Mutating a minibinder against NrdR

The target is the bacterial transcriptional repressor NrdR.

Target sequence: MKCPFCNNTDTQVKDSRPTEDNATIRRRRTCMECQARFTTFERVQLRELNVLKQDGRREIFDRDKLLRSLKLPLQKRPVDSTAIECAVNSIIRRLEETGDTDVTSQMIGEQVMAELAELDSVAYVRYASIYKDFREVSDFNTFVSNLNEKIKKAAQS

Starting binder sequence: GIEYDSFVLSNGVIFEIYKDKEKKILTVYMYSPFDGKIMEFVMTDREKDENGKTIFKQLKKPKEL

This is the structural model for those sequences.
């Protein structure tokens, strides 16, 4: 890391400790050229994600909106709030790992269904019924049939 | 035991779900006001893929009531 006083890059970390909230690492550094001492703070910086709407508009990805979309189908279900938070973080991680800055509402919905399948099967059906807008019994039959086809294709690949 | 839950979609579709936690069997009844039909679906969530992810699988052919 570049020294802020002499611009030499030969600086050493002498001590690293998390802050009280555990969200930041405080590092005490010494420049080996000029002997200056300075402190740096290291915080996670996530890439900004955008949600691409069907009308072509972009919105900034909203973690709280995602959290609510998981909490609603899990209402009154025996699922801990910690598990819901972990699911949100897992979805965000997978969206960022794609490398794209734009994600679709469909991609997010598929990720939510995948997490709900692990958390609670009743909530999974509830979310799918709303997200897919089931009207006739054939709509749910088609949805279930498509799940079976995905399993067959994955096993054959 | 057997756990029961139900919900109504804003369009009037009704779902009734029976979950056997021990057998990991999900029995779903869908009532549709659009086609006037009731259908029974029987599924399991006990199977996993090679990555340990839950796979939903039909146990019986869907049955119209």
């Amino acid at each position: 890391m570049k020294c802020p006083f002499c611009n030499n890059t030969d600086t050493q970390v002498k001590d690293s400790r998390p802050t009280e909230d555990n969200a930041t690492i405080r590092r005490r550094r010494t420049c080996m050229e000029c002997q200056a001492r300075f402190t740096t703070f290291e915080r996670v910086q996530l890439r900004e994600l955008n949600v691409l709407k069907q009308d072509g508009r972009r919105e900034i990805f909203d973690r709280d909106k995602l959290l609510r979309s998981l909490k609603l189908p899990l209402q009154k279900r025996p699922v801990d709030s910690t598990a819901i938070e972990c699911a949100v973080n897992s979805i965000i991680r997978r969206l960022e790992e794609t490398g794209d800055t734009d994600v679709t509402s469909q991609m997010i919905g598929e990720q939510v269904m995948a997490e709900l399948a692990e958390l609670d099967s009743v909530a999974y059906v509830r979310y799918a019924s709303i997200y897919k807008d089931f009207r006739e019994v054939s709509d749910f039959n088609t949805f279930v049939s498509n799940l079976n086809e995905k399993i067959k294709k994955a096993a054959q690949s | 035991g057997i756990e029961y839950d139900s919900f109504v979609l804003s369009n009037g579709v009704i779902f009734e779900i029976y979950k056997d936690k021990e057998k990991k069997i999900l029995t779903v009844y869908m009532y549709s006001p659009f086609d006037g039909k009731i259908m029974e679906f029987v599924m399991t969530d006990r199977e996993k893929d090679e990555n340990g992810k839950t796979i939903f699988k039909q146990l019986k052919k869907p049955k119209e009531l």

All structures and binding effects described here are computed predictions that would need confirming by experiment.

The first variant carries the binder mutation I17Y, and predicted affinity falls. In the starting design, I17 sits on the second strand and rests against V122 and V125 of a target helix. The variant cannot be placed reliably on NrdR, so its contacts are unknown. A long aromatic side chain with a polar tip may fit poorly against these small hydrophobic residues.

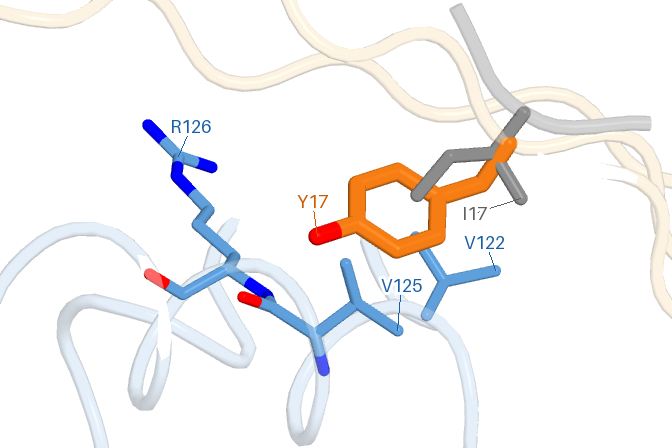
I17Y laid onto the earlier design's pose, with the old side chain gray, the new one orange, and target V122, V125 and R126 blue. Here and below, any dashes link polar atoms that lie close in one sampled model; the text goes by what most predictions agree on, which may be fewer bonds.

With S32T, predicted binding is weaker than for the starting design. S32, on the binder's third strand, hydrogen bonds to the backbone of target R135 and lies against target E136. Threonine keeps the hydroxyl, but its extra methyl could crowd this close approach to the target loop. There is no dependable model of the new complex to check this against.

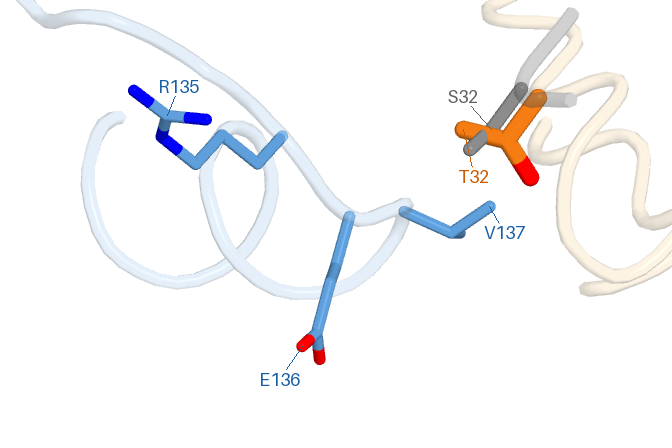
Binder mutation S32T beside target R135, E136 and V137.

The F15L variant is predicted to bind far more weakly. From the binder's second strand, F15 reaches target V125, S129 and F140, bridging two helices. How the variant docks is uncertain, but leucine is shorter and lacks a flat ring, so it probably cannot fill the same space.

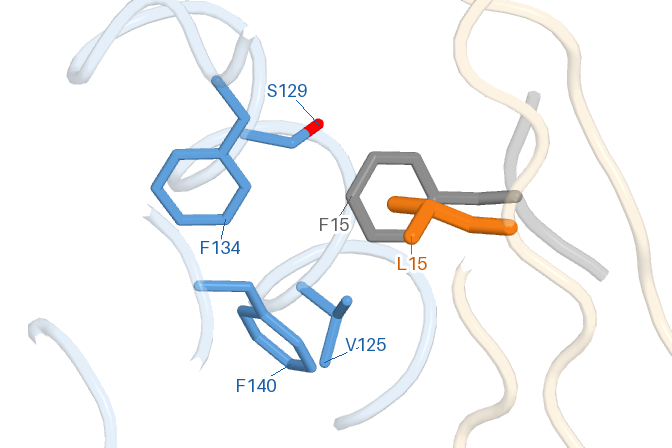
F15L among target V125, S129, F134 and F140.

Predicted affinity falls sharply with F34M+T54N. Binder loop residue F34 leans on target R135, while T54, on the sixth strand, touches target A117 and hydrogen bonds to target E118 through both backbone and side chain. Losing the ring beside the arginine could matter, as could losing a threonine well suited to a strand. The new contacts are unresolved, and the two effects cannot be separated.

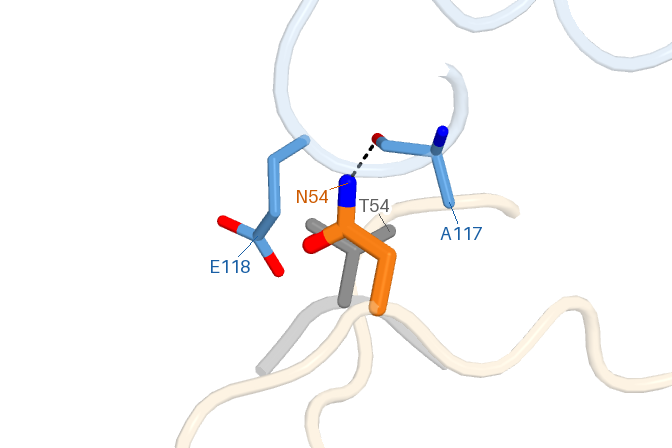
T54N with target A117 and E118.

M39R makes predicted binding much weaker. M39, on the binder's fourth strand, makes a hydrophobic contact with target V137. No trustworthy arrangement emerges for the variant, but a valine offers nothing to compensate arginine's charge, which is a plausible reason for the loss.

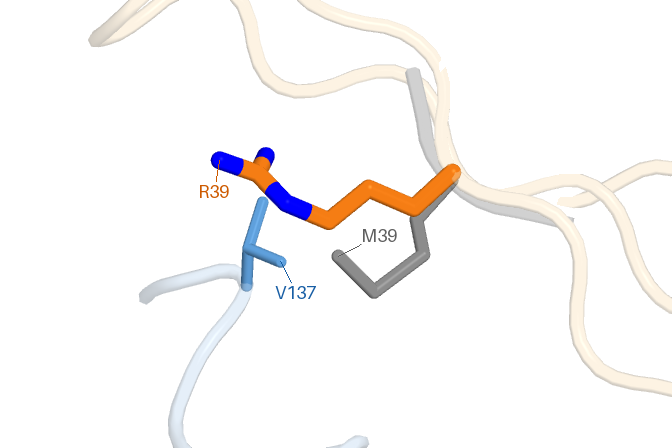
M39R next to target V137.

For F15R+K53H, predicted affinity falls steeply. The binder gives up the ring that lies among target V125, S129 and F140, along with a sixth-strand lysine that only grazes target E118. A charge in a largely hydrophobic site is the likelier problem, although the mutations come together and the variant's position on the target is uncertain.

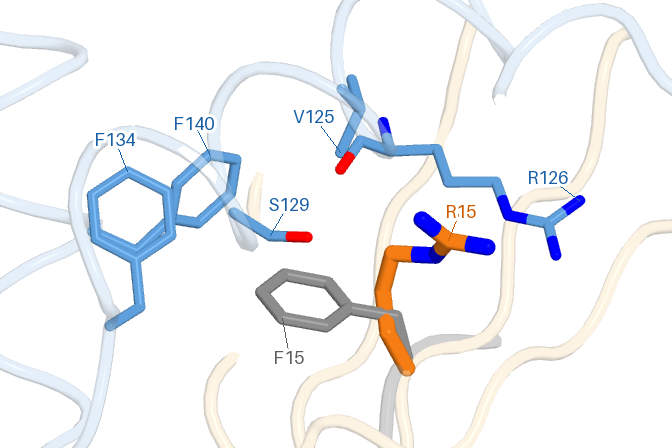
F15R laid onto the earlier design's pose, with target V125, R126, S129, F134 and F140.

F34Y+T54Y is predicted to bind more weakly than the starting design. The first mutation adds a hydroxyl to the ring beside target R135. The second puts a bulky ring where a small threonine fits against target A117 and hydrogen bonds to target E118. That is the more drastic chemical change, but this variant yields no reliable complex and cannot by itself show which mutation is responsible.

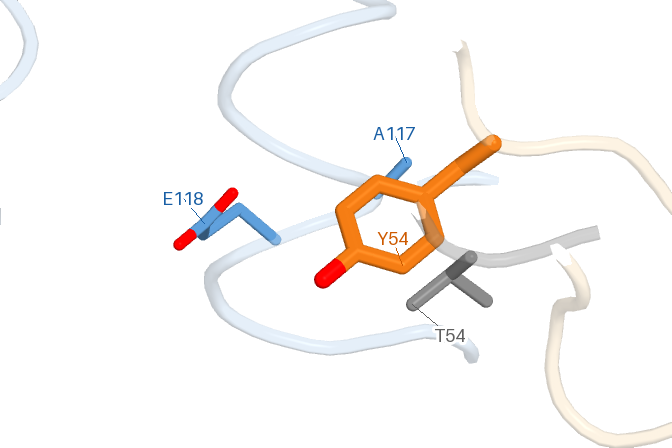
T54Y alongside target A117 and E118.

With N11L+I55R, predicted binding is far weaker. Binder loop residue N11 hydrogen bonds to the backbone of target F134, which a leucine side chain cannot do. On the sixth strand, I55 meets target I151, a hydrophobic partner that seems ill suited to arginine. Either change could contribute, and the modelled placement is too uncertain to say more.

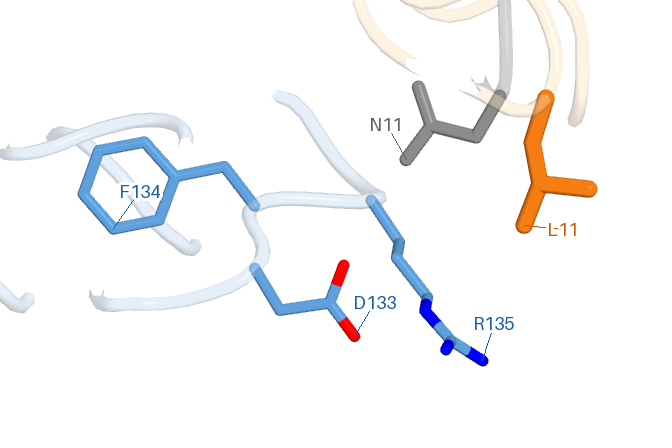
N11L near target D133, F134 and R135.

With F56Y, predicted affinity rises. F56 lies in a binder loop, nestled against target A117, S121 and Y124. Tyrosine keeps those contacts and adds a hydrogen bond to the backbone of A117, while its own backbone bonds to target N148. Elsewhere, binder R46 gains a hydrogen bond to the backbone of target E118, and binder M30 loses touch with target F134. The benefit probably comes from adding a polar anchor while preserving the ring's fit. This variant becomes the best design so far, and later variants inherit Y56.

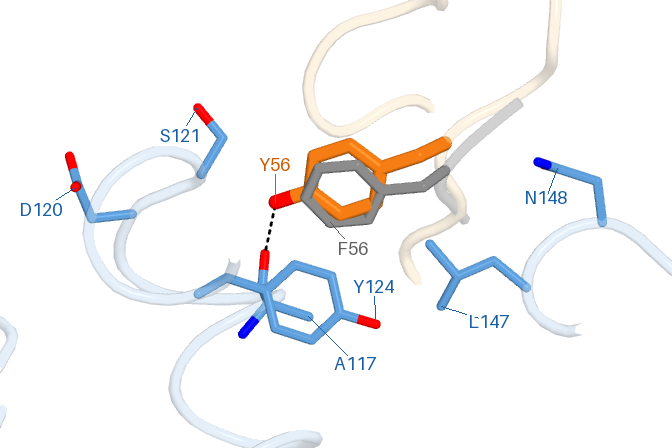
F56Y with target A117, D120, S121, Y124, L147 and N148.

Adding F34Y to that design makes predicted binding stronger. Both the old and the new ring lie against target R135, and binder M30 regains its contact with target F134. These small differences do not clearly explain the gain, though tyrosine may suit the polar surroundings better. The result suggests that T54Y was the liability in F34Y+T54Y, with the caveat that the earlier pair lacked Y56. F34Y is carried forward.

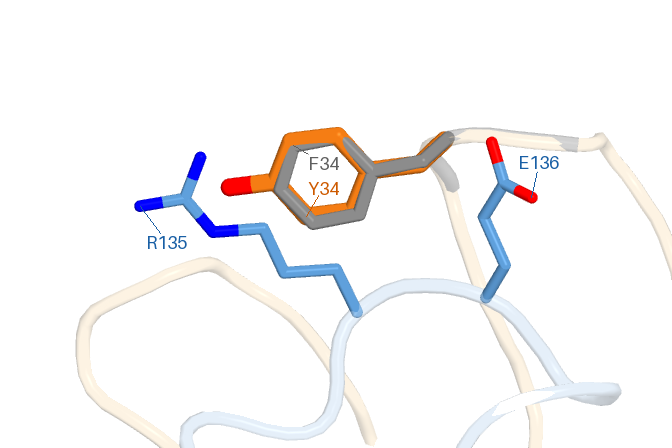
F34Y beside target R135 and E136.

The K60S variant is predicted to bind much more weakly than the best design so far. Neither lysine nor serine makes a lasting target contact from this binder loop. Elsewhere, binder F7 parts from target V125, binder V28 parts from target F140, and binder K19 loses its salt bridge to target D120. Meanwhile binder M39 picks up target F140, and binder F41 picks up target F143 and V144. The effect appears indirect, and local contacts do not explain it.

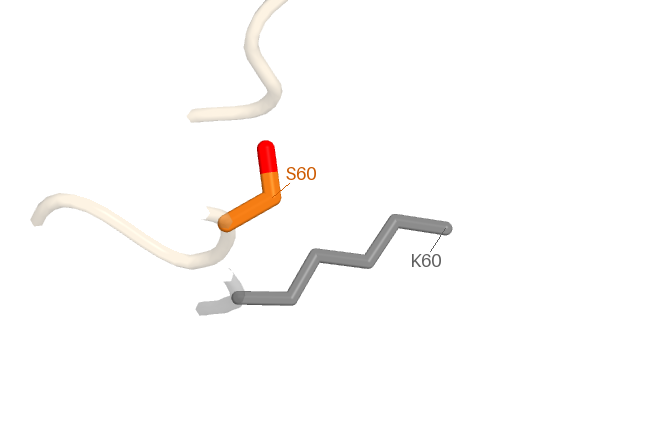
K60S, with no target residue close enough to be drawn.

Predicted affinity rises with K19I+I38K. K19, on the binder's second strand, forms a salt bridge with target D120 and touches target V122, but it also sits near the positive charge of target R77. Isoleucine gives up both the attraction and the repulsion, and only brushes target R77, S121 and V122. Position 38, on the fourth strand, has no persistent target contact before or after. Relief of the repulsion may help, as may a more polar residue at 38, but neither mutation is tested alone. Both join F34Y and F56Y in the best design so far.

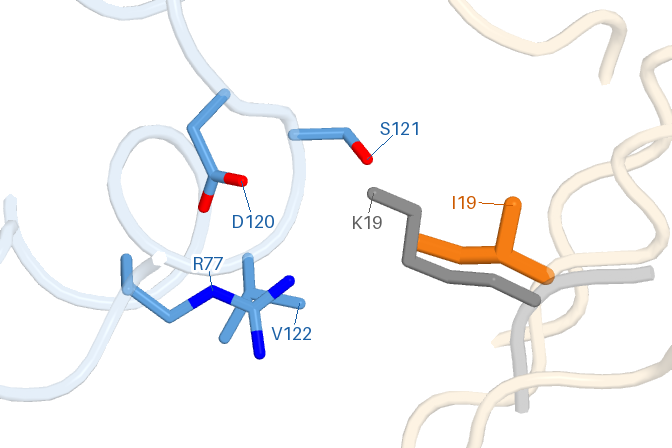
K19I with target R77, D120, S121 and V122.

D35Y leaves predicted binding far weaker. Although binder loop residue D35 is close to the like charge of target E136, it rests against that residue and hydrogen bonds to the backbone of target V137. Tyrosine does neither and merely skims target R135. Binder S32 also loses its hydrogen bond, and binder V13 and M30 lose contacts with the same target loop. New contacts from binder Y56, Q58 and P62 do not make up for this. The aspartate's backbone bond seems to outweigh any repulsion it brings.

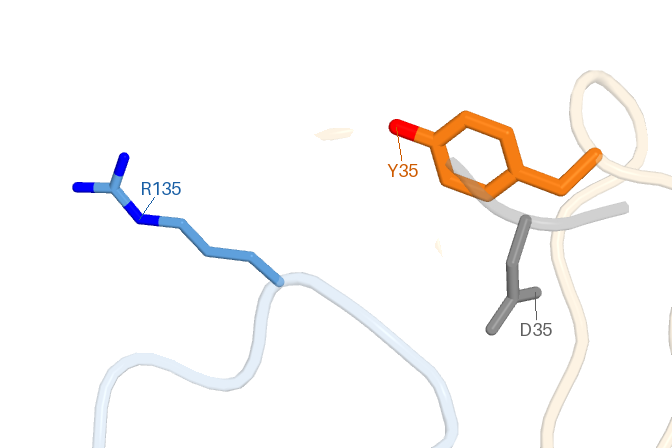
D35Y near target R135, with the old binder laid onto the new pose.

F15L is tried again, now on the best design so far, and predicted affinity falls sharply. This time the new contacts can be read: leucine hardly reaches target V125 and S129 and no longer meets target F140. That supports the idea that this site needs the reach and broad face of phenylalanine.

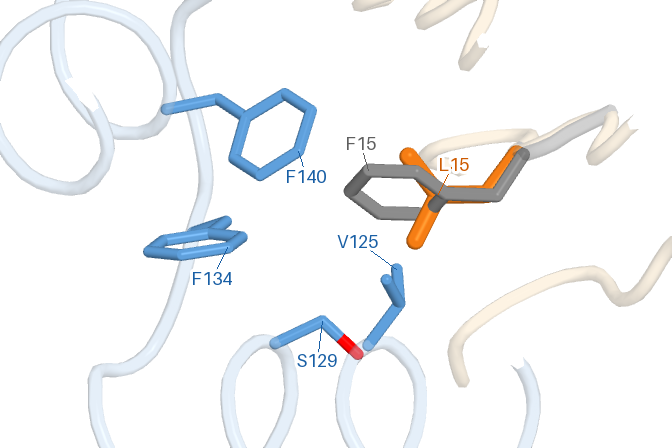
F15L with target V125, S129, F134 and F140.

With N11D, predicted affinity is essentially unchanged. The binder loop loses its hydrogen bond to the backbone of target F134, and the new carboxylate sits near the negative charge of target D133. Both changes look unfavorable, so the contacts do not account for the tolerance, though a flexible loop might absorb them. The best design so far keeps N11.

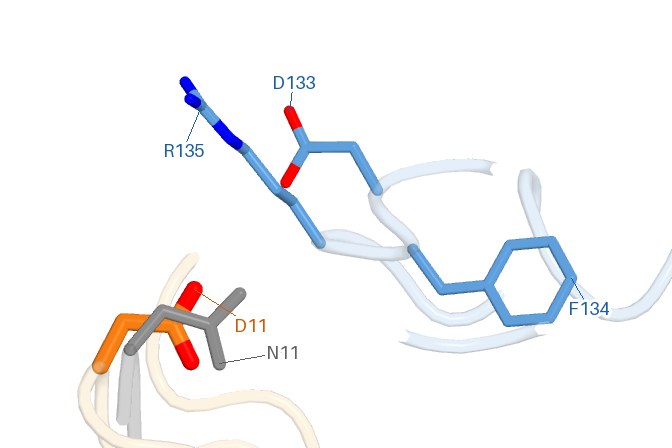
N11D beside target D133, F134 and R135.

V28G+K37M is predicted to bind far more weakly. V28, on the binder's third strand, touches target F140, and K37, on the fourth, lies against target V137. Glycine removes a hydrophobic side chain and tends to destabilize strands, whereas methionine could plausibly mimic lysine's nonpolar stem. That makes V28G the more suspect, but neither mutation is isolated and the variant has no well-defined binding position.

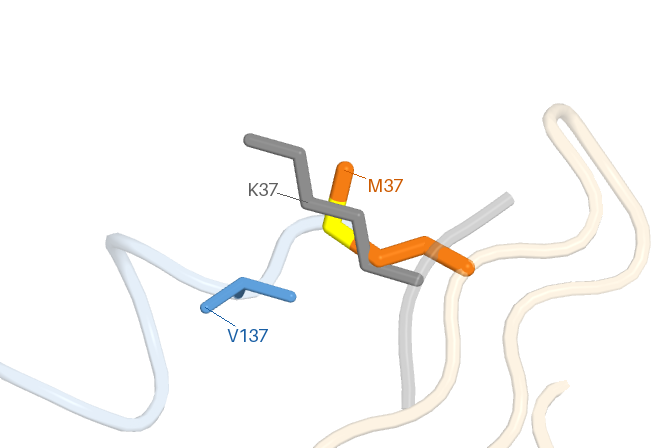
K37M next to target V137.

Predicted binding is weaker with F7M+Y34D. On the binder's first strand, methionine keeps the contacts of F7 with target V125 and R126, and binder D5 gains a salt bridge to R126. At position 34, aspartate makes only glancing contact with target R135 and E136, where tyrosine lay against the arginine. An opposite charge may be a poor substitute for that ring, although F7M could share in the loss.

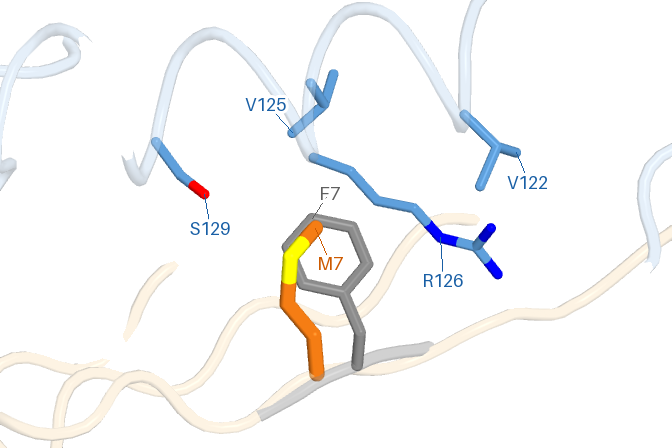
F7M among target V122, V125, R126 and S129.

For D35F+F41I, predicted affinity falls a long way. Phenylalanine at 35 makes no stable target contact, and the hydrogen bond to the backbone of target V137 disappears. Binder S32 and Y34 also let go of the target loop at R135 and E136. On the fourth strand, isoleucine at 41 retains target F140 but loses target N141. The resemblance to D35Y suggests that replacing D35 with a ring loosens this region, while the share of F41I is unknown.

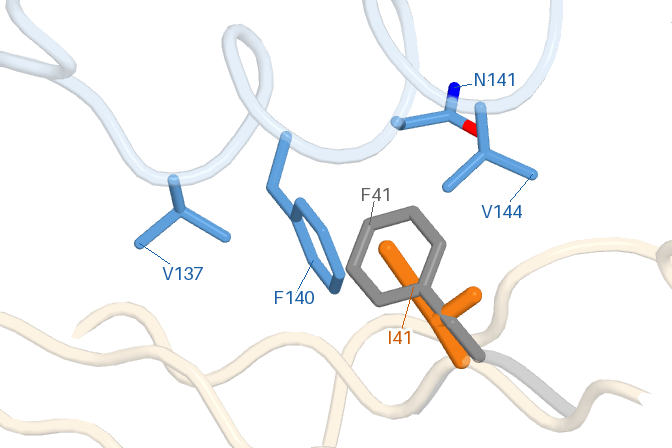
F41I with target V137, F140, N141 and V144.

The best design overall is K19I+F34Y+I38K+F56Y. It is predicted to bind much more tightly than the starting design, and its interface is modelled with confidence.

Final binder sequence: GIEYDSFVLSNGVIFEIYIDKEKKILTVYMYSPYDGKKMEFVMTDREKDENGKTIYKQLKKPKEL

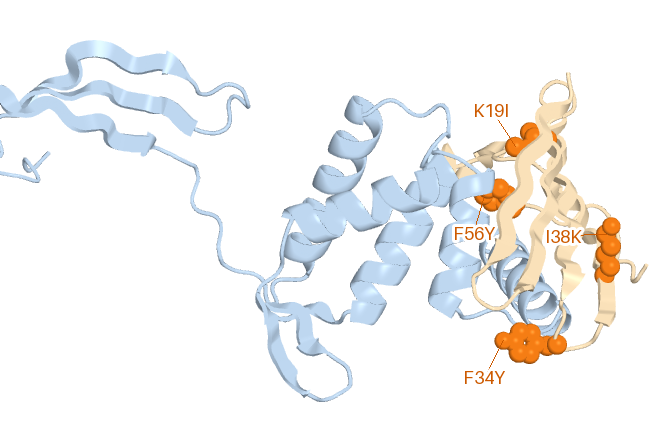
The final complex, with NrdR pale blue, the binder pale orange, and the side chains that differ from the start as orange spheres.

For this target, the predictions favor a binder whose strands lay hydrophobic side chains across target V122, V125, V137 and F140. Phenylalanine at binder position 15 has the clearest support, since leucine falls well short in two backgrounds. Around it, isoleucine is preferred to tyrosine at 17 and methionine to arginine at 39, and valine at 28 is probably worth keeping. Tyrosine is favored over phenylalanine in two binder loops: at 56, where it fits against target A117, S121 and Y124 and bonds to the target backbone, and at 34, against target R135.

The predictions also favor small polar side chains where the binder meets the target backbone from R135 to V137, namely serine at 32 and aspartate at 35. Threonine at binder position 54, beside target E118, and the pairing of binder I19 with K38 are supported only by combined mutations. Binder position 11 accepts asparagine or aspartate, while K60 is best retained despite having no lasting target contact. The changes to avoid are shrinking the central hydrophobic side chains, putting charge against the target's hydrophobic patch, and adding bulk where a small residue hydrogen bonds to the target backbone.